# Designing a minibinder against a T9SS type A sorting domain-containing protein

The target is a Flavobacteriaceae T9SS type A sorting domain-containing protein.

Target sequence: MSKMWYITTVDGFKYYSEVDVAIKPSVLYAISPNPAINQITVSYKLNEVGSAYLMILGSYGTTNDSNNYVLDLNSTETTIDISNYPNGFYTVALICNGQIIDAKNLVKQ

Starting binder: DVKVRIVIGPLLYSSSDENAVIMNILVNIDNIIVVIKLYKNGGEKIFSDKGEELSEEQLKILKEIAKEKREEVEKL

The two are predicted to dock like this:
């Protein structure tokens, strides 16, 4: 029996594959400020996870494949210095136990 | 048996730079996290998050995802 997982993005396209209703998912709540200049605070809830990180994917050139930020499993937020990021759009994704939980846009100014 | 979950980042603001990324597509395939970057110039880059080697079957699926999503973006 197939299961469907889904993730909802803030803007653009929604895509659904499987939903596992028996598992309490972790949640990516917000990125603040957005737009941001020097730093962001990413808020989340990590539910019964053995590993978690944020993956930040850039919008300019070919020089930034990804920046991964390992999360403290007892935390509910992480502050990231983005002052050296080129201005533009970024995708911020929460990954828990090797699974993509959610992704949101970040505007760097 | 290949399990695929696809998570698509939103359309990124495009600049005049033909090398700009217009979309990041995140895919869980066989417990690997893969990123597909679609470029304004029509190119793409496909890589696994942790540098895992992708099979020919996995690459075929990922390239089809890239093609389908680029076609969707170009209709917008």
């Amino acid at each position: 029996m197939s299961k469907m997982w889904y993730i909802t993005t803030v803007d653009g396209f929604k895509y659904y594959s499987e939903v596992d209703v028996a598992i309490k998912p972790s949640v990516l709540y917000a990125i603040s400020p957005n737009p941001a200049i020097n730093q962001i605070t990413v808020s989340y809830k990590l539910n019964e996870v053995g590993s978690a990180y944020l993956m930040i994917l850039g919008s300019y050139g070919t020089t930034n494949d990804s920046n991964n930020y390992v999360l403290d499993l007892n935390s509910t937020e992480t502050t990231i210095d983005i002052s050296n990021y080129p201005n533009g759009f970024y995708t911020v994704a929460l990954i828990c136990n090797g699974q993509i939980i959610d992704a949101k846009n970040l505007v760097k100014q | 048996d290949v399990k695929v979950r696809i998570v698509i980042g939103p359309l990124l603001y495009s600049s005049s730079d033909e090398n700009a990324v217009i979309m990041n597509i995140l895919v869980n395939i066989d417990n690997i996290i893969v990123v597909i970057k679609l470029y304004k110039n029509g190119g793409e880059k496909i890589f696994s998050d942790k540098g895992e080697e992708l099979s020919e079957e996995q690459l075929k699926i990922l390239k089809e995802i890239a093609k389908e999503k680029r076609e969707e973006v170009e209709k917008l």

All structures and binding effects here come from computation, not measurement.

## 1. S15R/I33M/L76F

Problem: Binder Ile33, on the third strand, rests against target Ile95 and Ile100; loop residues Ser15 and Leu76 make no lasting contact. Is S15R/I33M/L76F predicted to be less sticky?

Solution: Yes, less sticky, with no reliable pose. Flexible methionine may suit this hydrophobic patch less than branched isoleucine. The parent sequence stays.

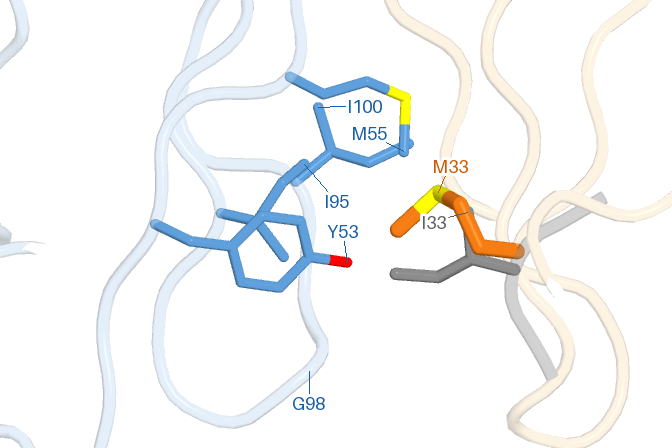
I33M near target Ile95 and Ile100, with the old side chain gray, the new one orange and target residues blue. Here and below, any dashes link polar atoms that lie close in one sampled model; the discussion ignores those that don't recur across predictions.

## 2. R5N/Y13E/V21I

Problem: Binder Arg5 hydrogen-bonds to target Gln99, Tyr13 grazes Phe89, and Val21 pairs backbones with Ser59. What affinity change is expected for R5N/Y13E/V21I?

Solution: None to speak of, so the parent sequence stands. The bonds to Gln99 and Ser59 disappear, perhaps offset by new ones from binder Tyr39 and Lys45 to the target's Gly61–Thr62 backbone.

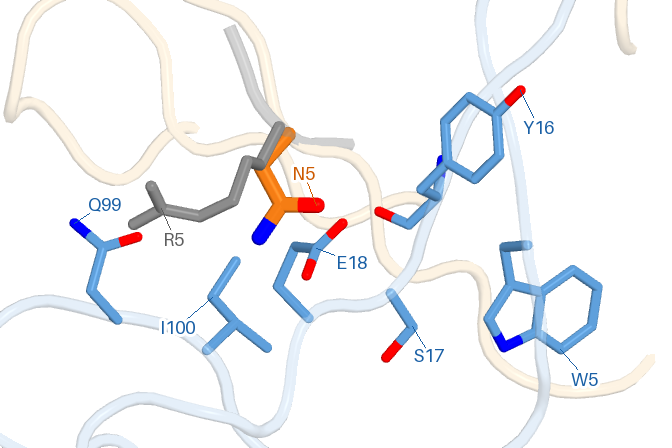
R5N near target Tyr16, Ser17, Gln99 and Ile100.

## 3. A20P/N24M/D49Y

Problem: Binder Ala20 brushes target Ser59, Asn24 hydrogen-bonds to Gly58 and Thr91, and Asp49 to Tyr53 and Asn68. Does A20P/N24M/D49Y compromise predicted recognition?

Solution: No, recognition is essentially unaffected, and the parent sequence remains. In a shifted pose, binder Met24 keeps only its contact with target Leu57, while Tyr49 lies against Tyr53 and Met55 and still bonds to Asn68. Added packing may compensate for lost hydrogen bonds.

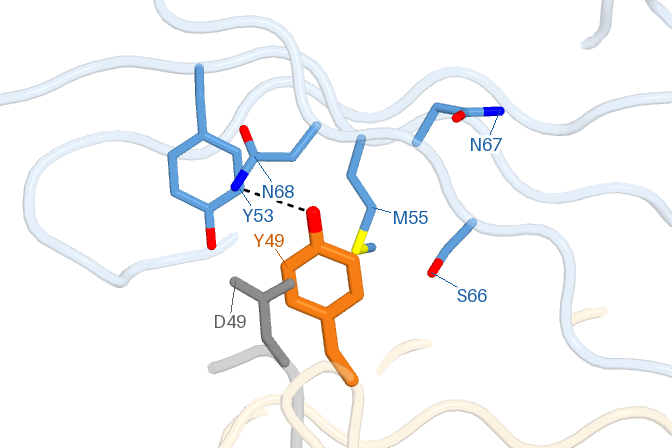
D49Y near target Tyr53, Met55 and Asn68.

## 4. L12D/I33E/V35N

Problem: Binder Leu12 contacts target Ser59 and Phe89, Ile33 meets Ile95 and Ile100, and Val35 meets Leu57. Does L12D/I33E/V35N lower modelled stickiness?

Solution: Yes, drastically, and no credible pose emerges. Burying polar groups against greasy surfaces probably costs them their water without supplying partners. The mutant is dropped.

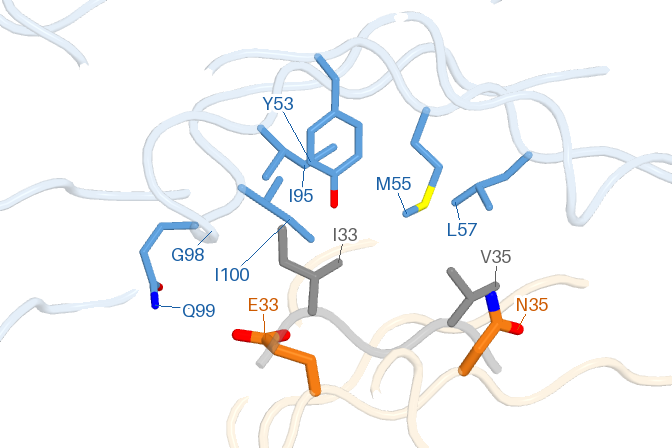
I33E and V35N near target Leu57, Ile95 and Ile100.

## 5. R5T/P10L/K45S

Problem: On the binder's first strand, Arg5 bonds to target Gln99 and Pro10 touches Asn105; Lys45 has no regular partner. How should predicted affinity respond to R5T/P10L/K45S?

Solution: It increases, making this the new parent sequence. The pose shifts: binder Leu10 spreads across target Thr91, Ala103, Lys104 and Asn105, and Lys37 forms a salt bridge with Asp65. Thr5 and Ser45 make only glancing contact, so leucine's reach is a plausible contributor.

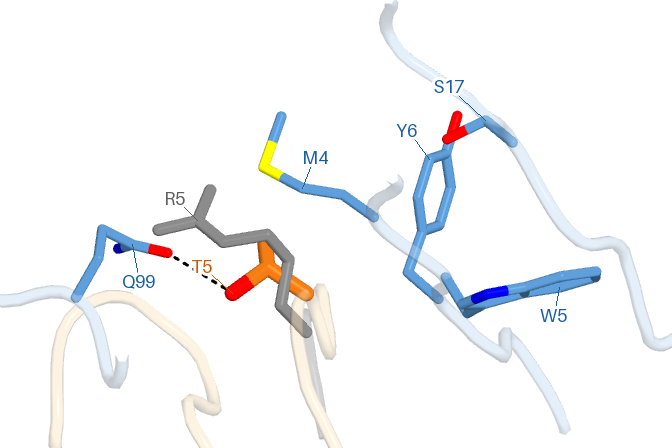
R5T near target Met4 and Gln99.

## 6. N24K/F47I/I61M

Problem: Binder Asn24 touches target Leu57 and bonds to Thr91, Phe47 covers Thr63 and Asn64, and helix residue Ile61 sits free. Does N24K/F47I/I61M impair computed recognition?

Solution: Yes, severely, leaving no trustworthy pose. Since neutral methionine was tolerated at 24, lysine's charge may be the trouble, as may losing the aromatic ring at 47. The parent sequence stays.

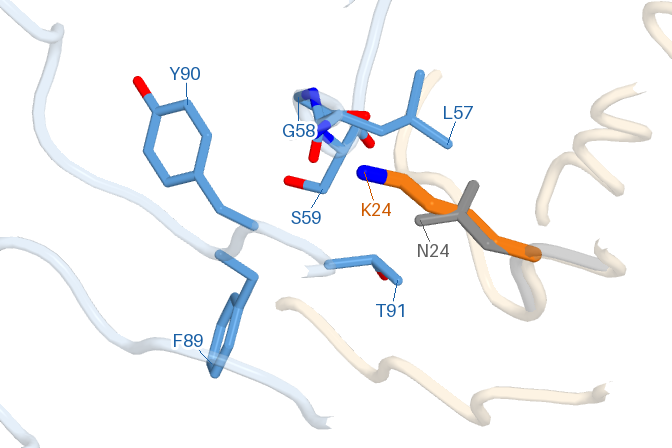
N24K laid onto the parent sequence's pose, near target Leu57 and Thr91.

## 7. K3V/L10W/S45H

Problem: Binder Lys3 has no partner, Leu10 covers target Thr91 and Ala103 through Asn105, and Ser45 skims Thr62. Is K3V/L10W/S45H modelled as less sticky?

Solution: Yes, less sticky, so it is discarded. Binder Trp10 keeps leucine's partners and His45 bonds to target Thr62, but the pose moves and binder Leu11 loses its backbone bond to Asn105. The bulky indole may displace the strand.

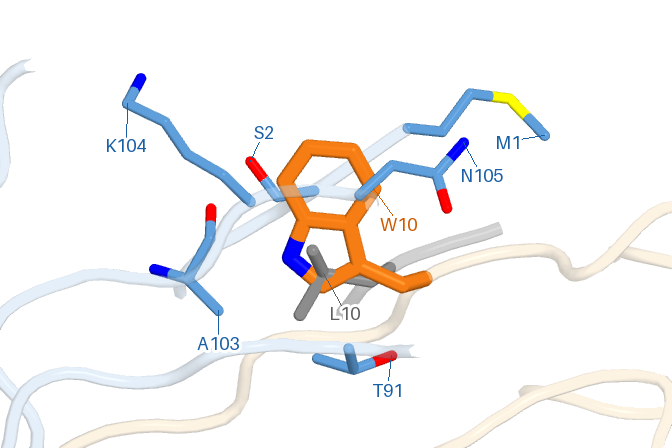
L10W near target Thr91, Ala103, Lys104 and Asn105.

## 8. I6E/S15D/L26F

Problem: Binder Ile6 leans on target Ile100, Ser15 is free, and Leu26, on the second strand, lightly touches the surface around Ala93. What is the expected affinity change for I6E/S15D/L26F?

Solution: A large decrease; the parent sequence holds. Binder Glu6 only grazes target Val19 and Ile100, while Phe26 presses on Met55, Thr91, Ala93 and Ile100. Lost hydrophobic contact or crowding could be responsible.

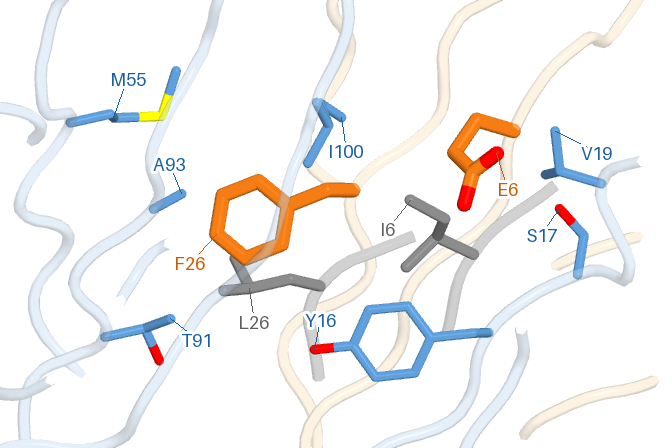
L26F and I6E near target Val19, Met55, Ala93 and Ile100.

## 9. V2R/L26F/Y39S

Problem: Binder Val2 is free, Leu26 lies loosely near target Ala93, and Tyr39 bonds to Gly61 and touches Thr62. Does V2R/L26F/Y39S compromise predicted recognition?

Solution: Yes, greatly, and the parent sequence stays. Binder Ser39 loses touch with the target, while Phe26 again packs widely. Two poor results suggest the ring is too large, though neither isolates it.

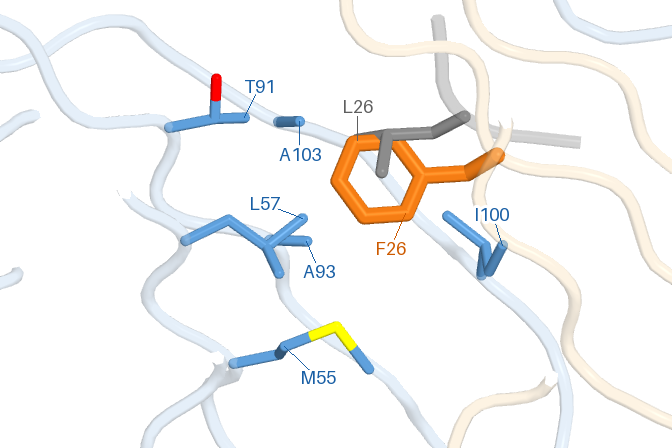
L26F near target Met55, Leu57, Ala93 and Ile100.

## 10. S14G/S15D/K69A

Problem: Binder loop residues Ser14 and Ser15 and helix residue Lys69 all lack stable target contacts. Does S14G/S15D/K69A reduce computed stickiness?

Solution: No, the mutant is stickier and becomes the parent sequence. Binder Ala69 meets target Phe13, Asn24 regains its bond to Gly58, and Leu26 settles on Leu57. Gly14 and Asp15 stay unengaged. Shortening lysine may let the helix approach.

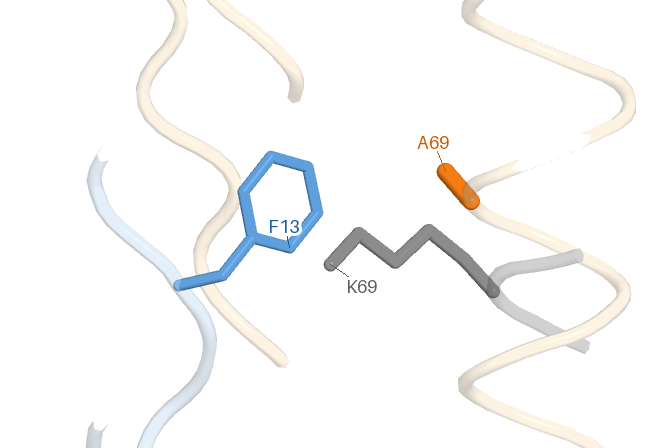
K69A near target Phe13.

## 11. I6K/S16D/E44Y

Problem: Binder Ile6 contacts target Tyr16, Gln99 and Ile100; loop residues Ser16 and Glu44 have no partners. What affinity change is expected for I6K/S16D/E44Y?

Solution: An increase, and the mutant is carried forward. Binder Lys6 lies along target Ile100 and bonds to its backbone, while Asp17 reaches Tyr60. Asp16 and Tyr44 remain free. Lysine may help by combining a nonpolar stem with hydrogen bonding.

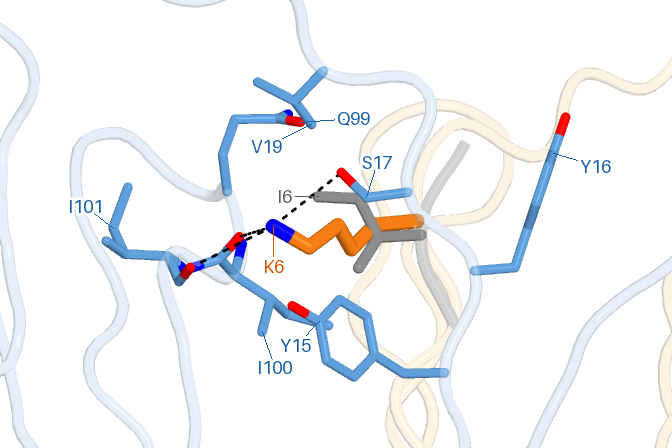
I6K near target Tyr16, Gln99 and Ile100.

## 12. Y13Q/N28W/A69L

Problem: Binder Tyr13 rests on target Phe89, Asn28 bonds to the backbone of Gly98 and Ile100, and Ala69 now touches Trp5. Does Y13Q/N28W/A69L harm modelled recognition?

Solution: Yes, badly, with no dependable pose. Tryptophan probably cannot reproduce the small amide's bonds, and leucine may crowd the helix contact. The parent sequence remains.

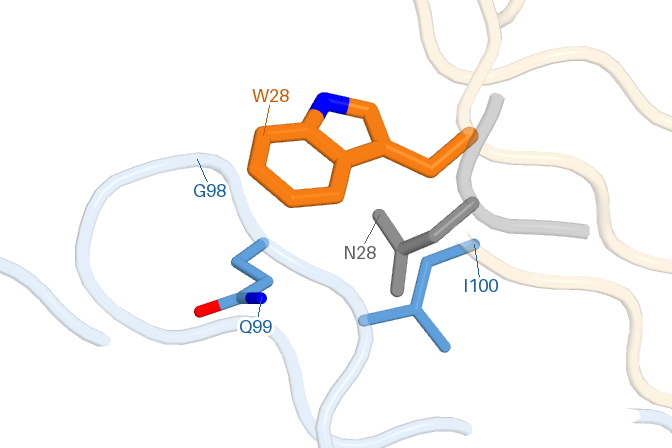
N28W near target Gly98, Gln99 and Ile100.

## 13. Y39P/E68R/L76Q

Problem: Binder Tyr39 now only skims target Thr62 and Thr63, helix residue Glu68 contacts Trp5, and Leu76 is free. Is Y39P/E68R/L76Q predicted to be less sticky?

Solution: No, stickier, and it becomes the parent sequence. Binder Pro39 and Lys37 nestle against target Thr62, and Ser45 bonds to its backbone; Arg68 merely brushes Met1. Compact proline may let this loop sit closer.

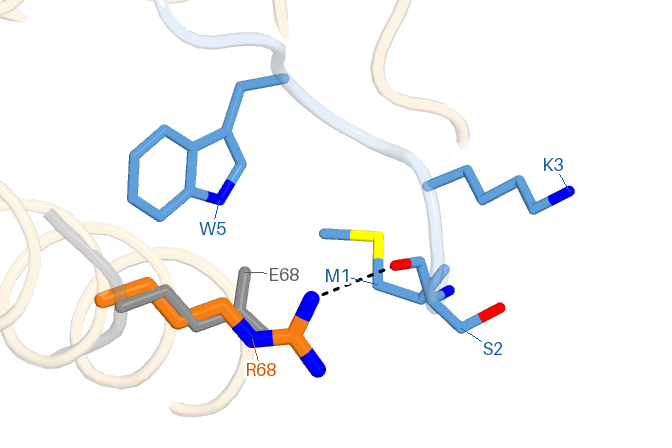
E68R near target Met1 and Trp5.

## 14. I8K/L11H/E72L

Problem: On the binder's first strand, Ile8 contacts target Lys14 and Asp102, and Leu11's backbone bonds to Asn105; Glu72 is unengaged. What does I8K/L11H/E72L do to expected affinity?

Solution: It falls sharply, and no convincing pose appears. Lysine might be repelled by target Lys14 despite nearby Asp102, or the polar changes might unsettle the strand. The mutant is set aside.

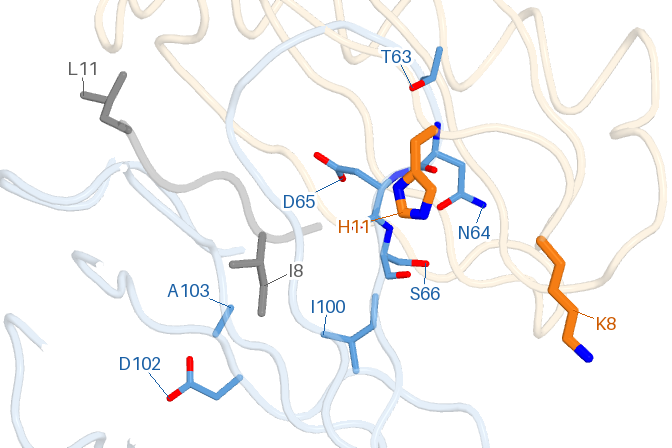
L11H and I8K laid onto the parent sequence's pose, near target Asp65, Ile100 and Asp102.

## 15. K3P/L26V/V27F

Problem: Binder Lys3 grazes target Val19, Leu26 fits against Leu57, Ala93 and Ile100, and Val27 brushes Ile100. Does K3P/L26V/V27F compromise predicted recognition?

Solution: Yes, heavily, and the pose is uncertain. Valine may underfill the site that phenylalanine seemed to crowd, though the other changes could distort the fold. The parent sequence stands.

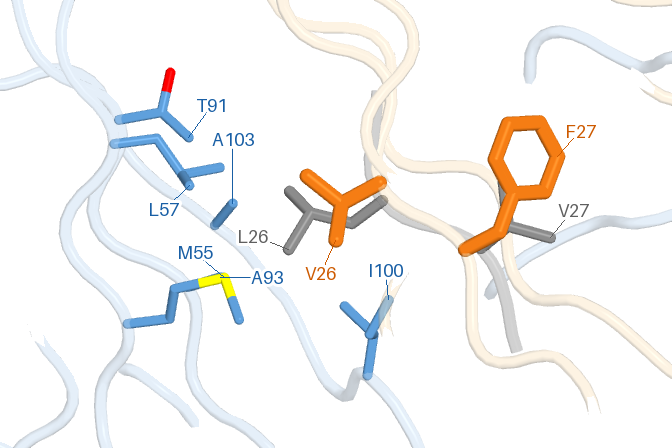
L26V and V27F near target Leu57, Ala93 and Ile100.

## 16. K6E/S48H/I61T

Problem: Binder Lys6 contacts target Tyr16 and bonds to Ile100, Ser48 skims Asn64, and Ile61 touches Met1. Does K6E/S48H/I61T lower modelled stickiness?

Solution: No, it is about equally sticky, so the parent sequence stays. Binder His48 and Thr61 lose contact, but Glu6 keeps the bond to target Ile100's backbone. Positive charge at 6 thus seems unnecessary, casting further suspicion on Phe26 in mutant 8.

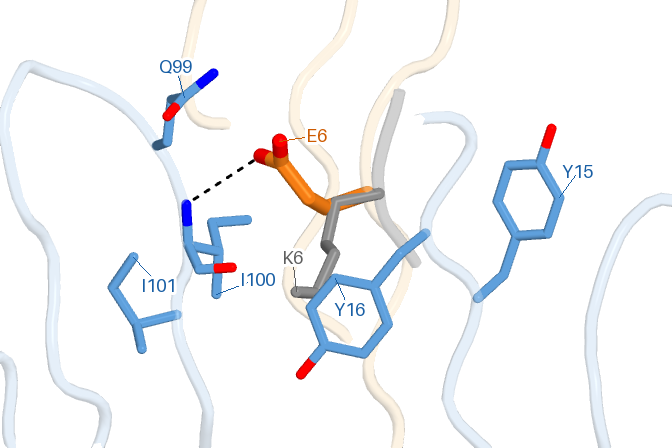
K6E near target Tyr16, Gln99 and Ile100.

## The resulting design

Mutant 13 is best overall, carrying the changes from mutants 5, 10 and 11 as well as its own. It is predicted to bind far better than the start, with a confidently modelled interface.

Final binder: DVKVTKVIGLLLYGDDDENAVIMNILVNIDNIIVVIKLPKNGGYSIFSDKGEELSEEQLKILKEIAKRAREEVEKQ

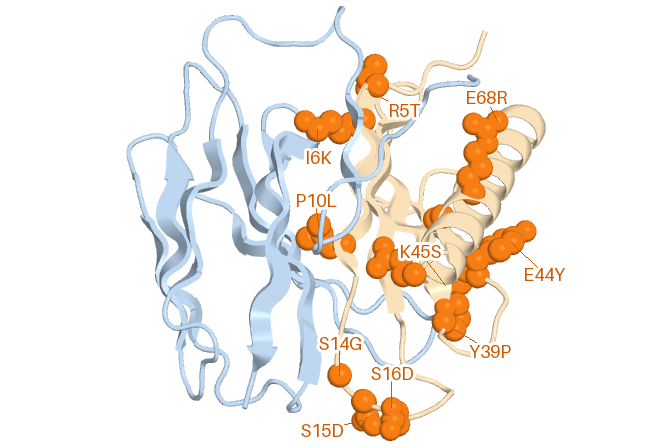
The final complex, with the target pale blue, the binder pale orange and changed side chains as orange spheres.

The predictions favor a binder whose first strand pairs backbones with target Phe13, Tyr15 and Ser17, and whose aliphatic side chains cover the hydrophobic face: Leu26, Ile33 and Val35 over target Leu57, Ala93, Ile95 and Ile100, Leu10 near Ala103, and Leu12 on Phe89.

Polar anchors surround this patch: binder Asn28 bonds to the target's Gly98 and Ile100 backbone, Asn24 to Gly58 and Thr91, and Lys37 pairs with Asp65. Compact Pro39 and Ser45 suit target Thr62, and Ala69 suits Phe13. Binder positions 6, 24 and 49 allow some variety.

Because changes always came together, individual preferences remain inferences. Still, the predictions argue against resizing binder Leu26, tryptophan at 10 or 28, lysine at 8 or 24, and polar side chains at 12, 33 and 35.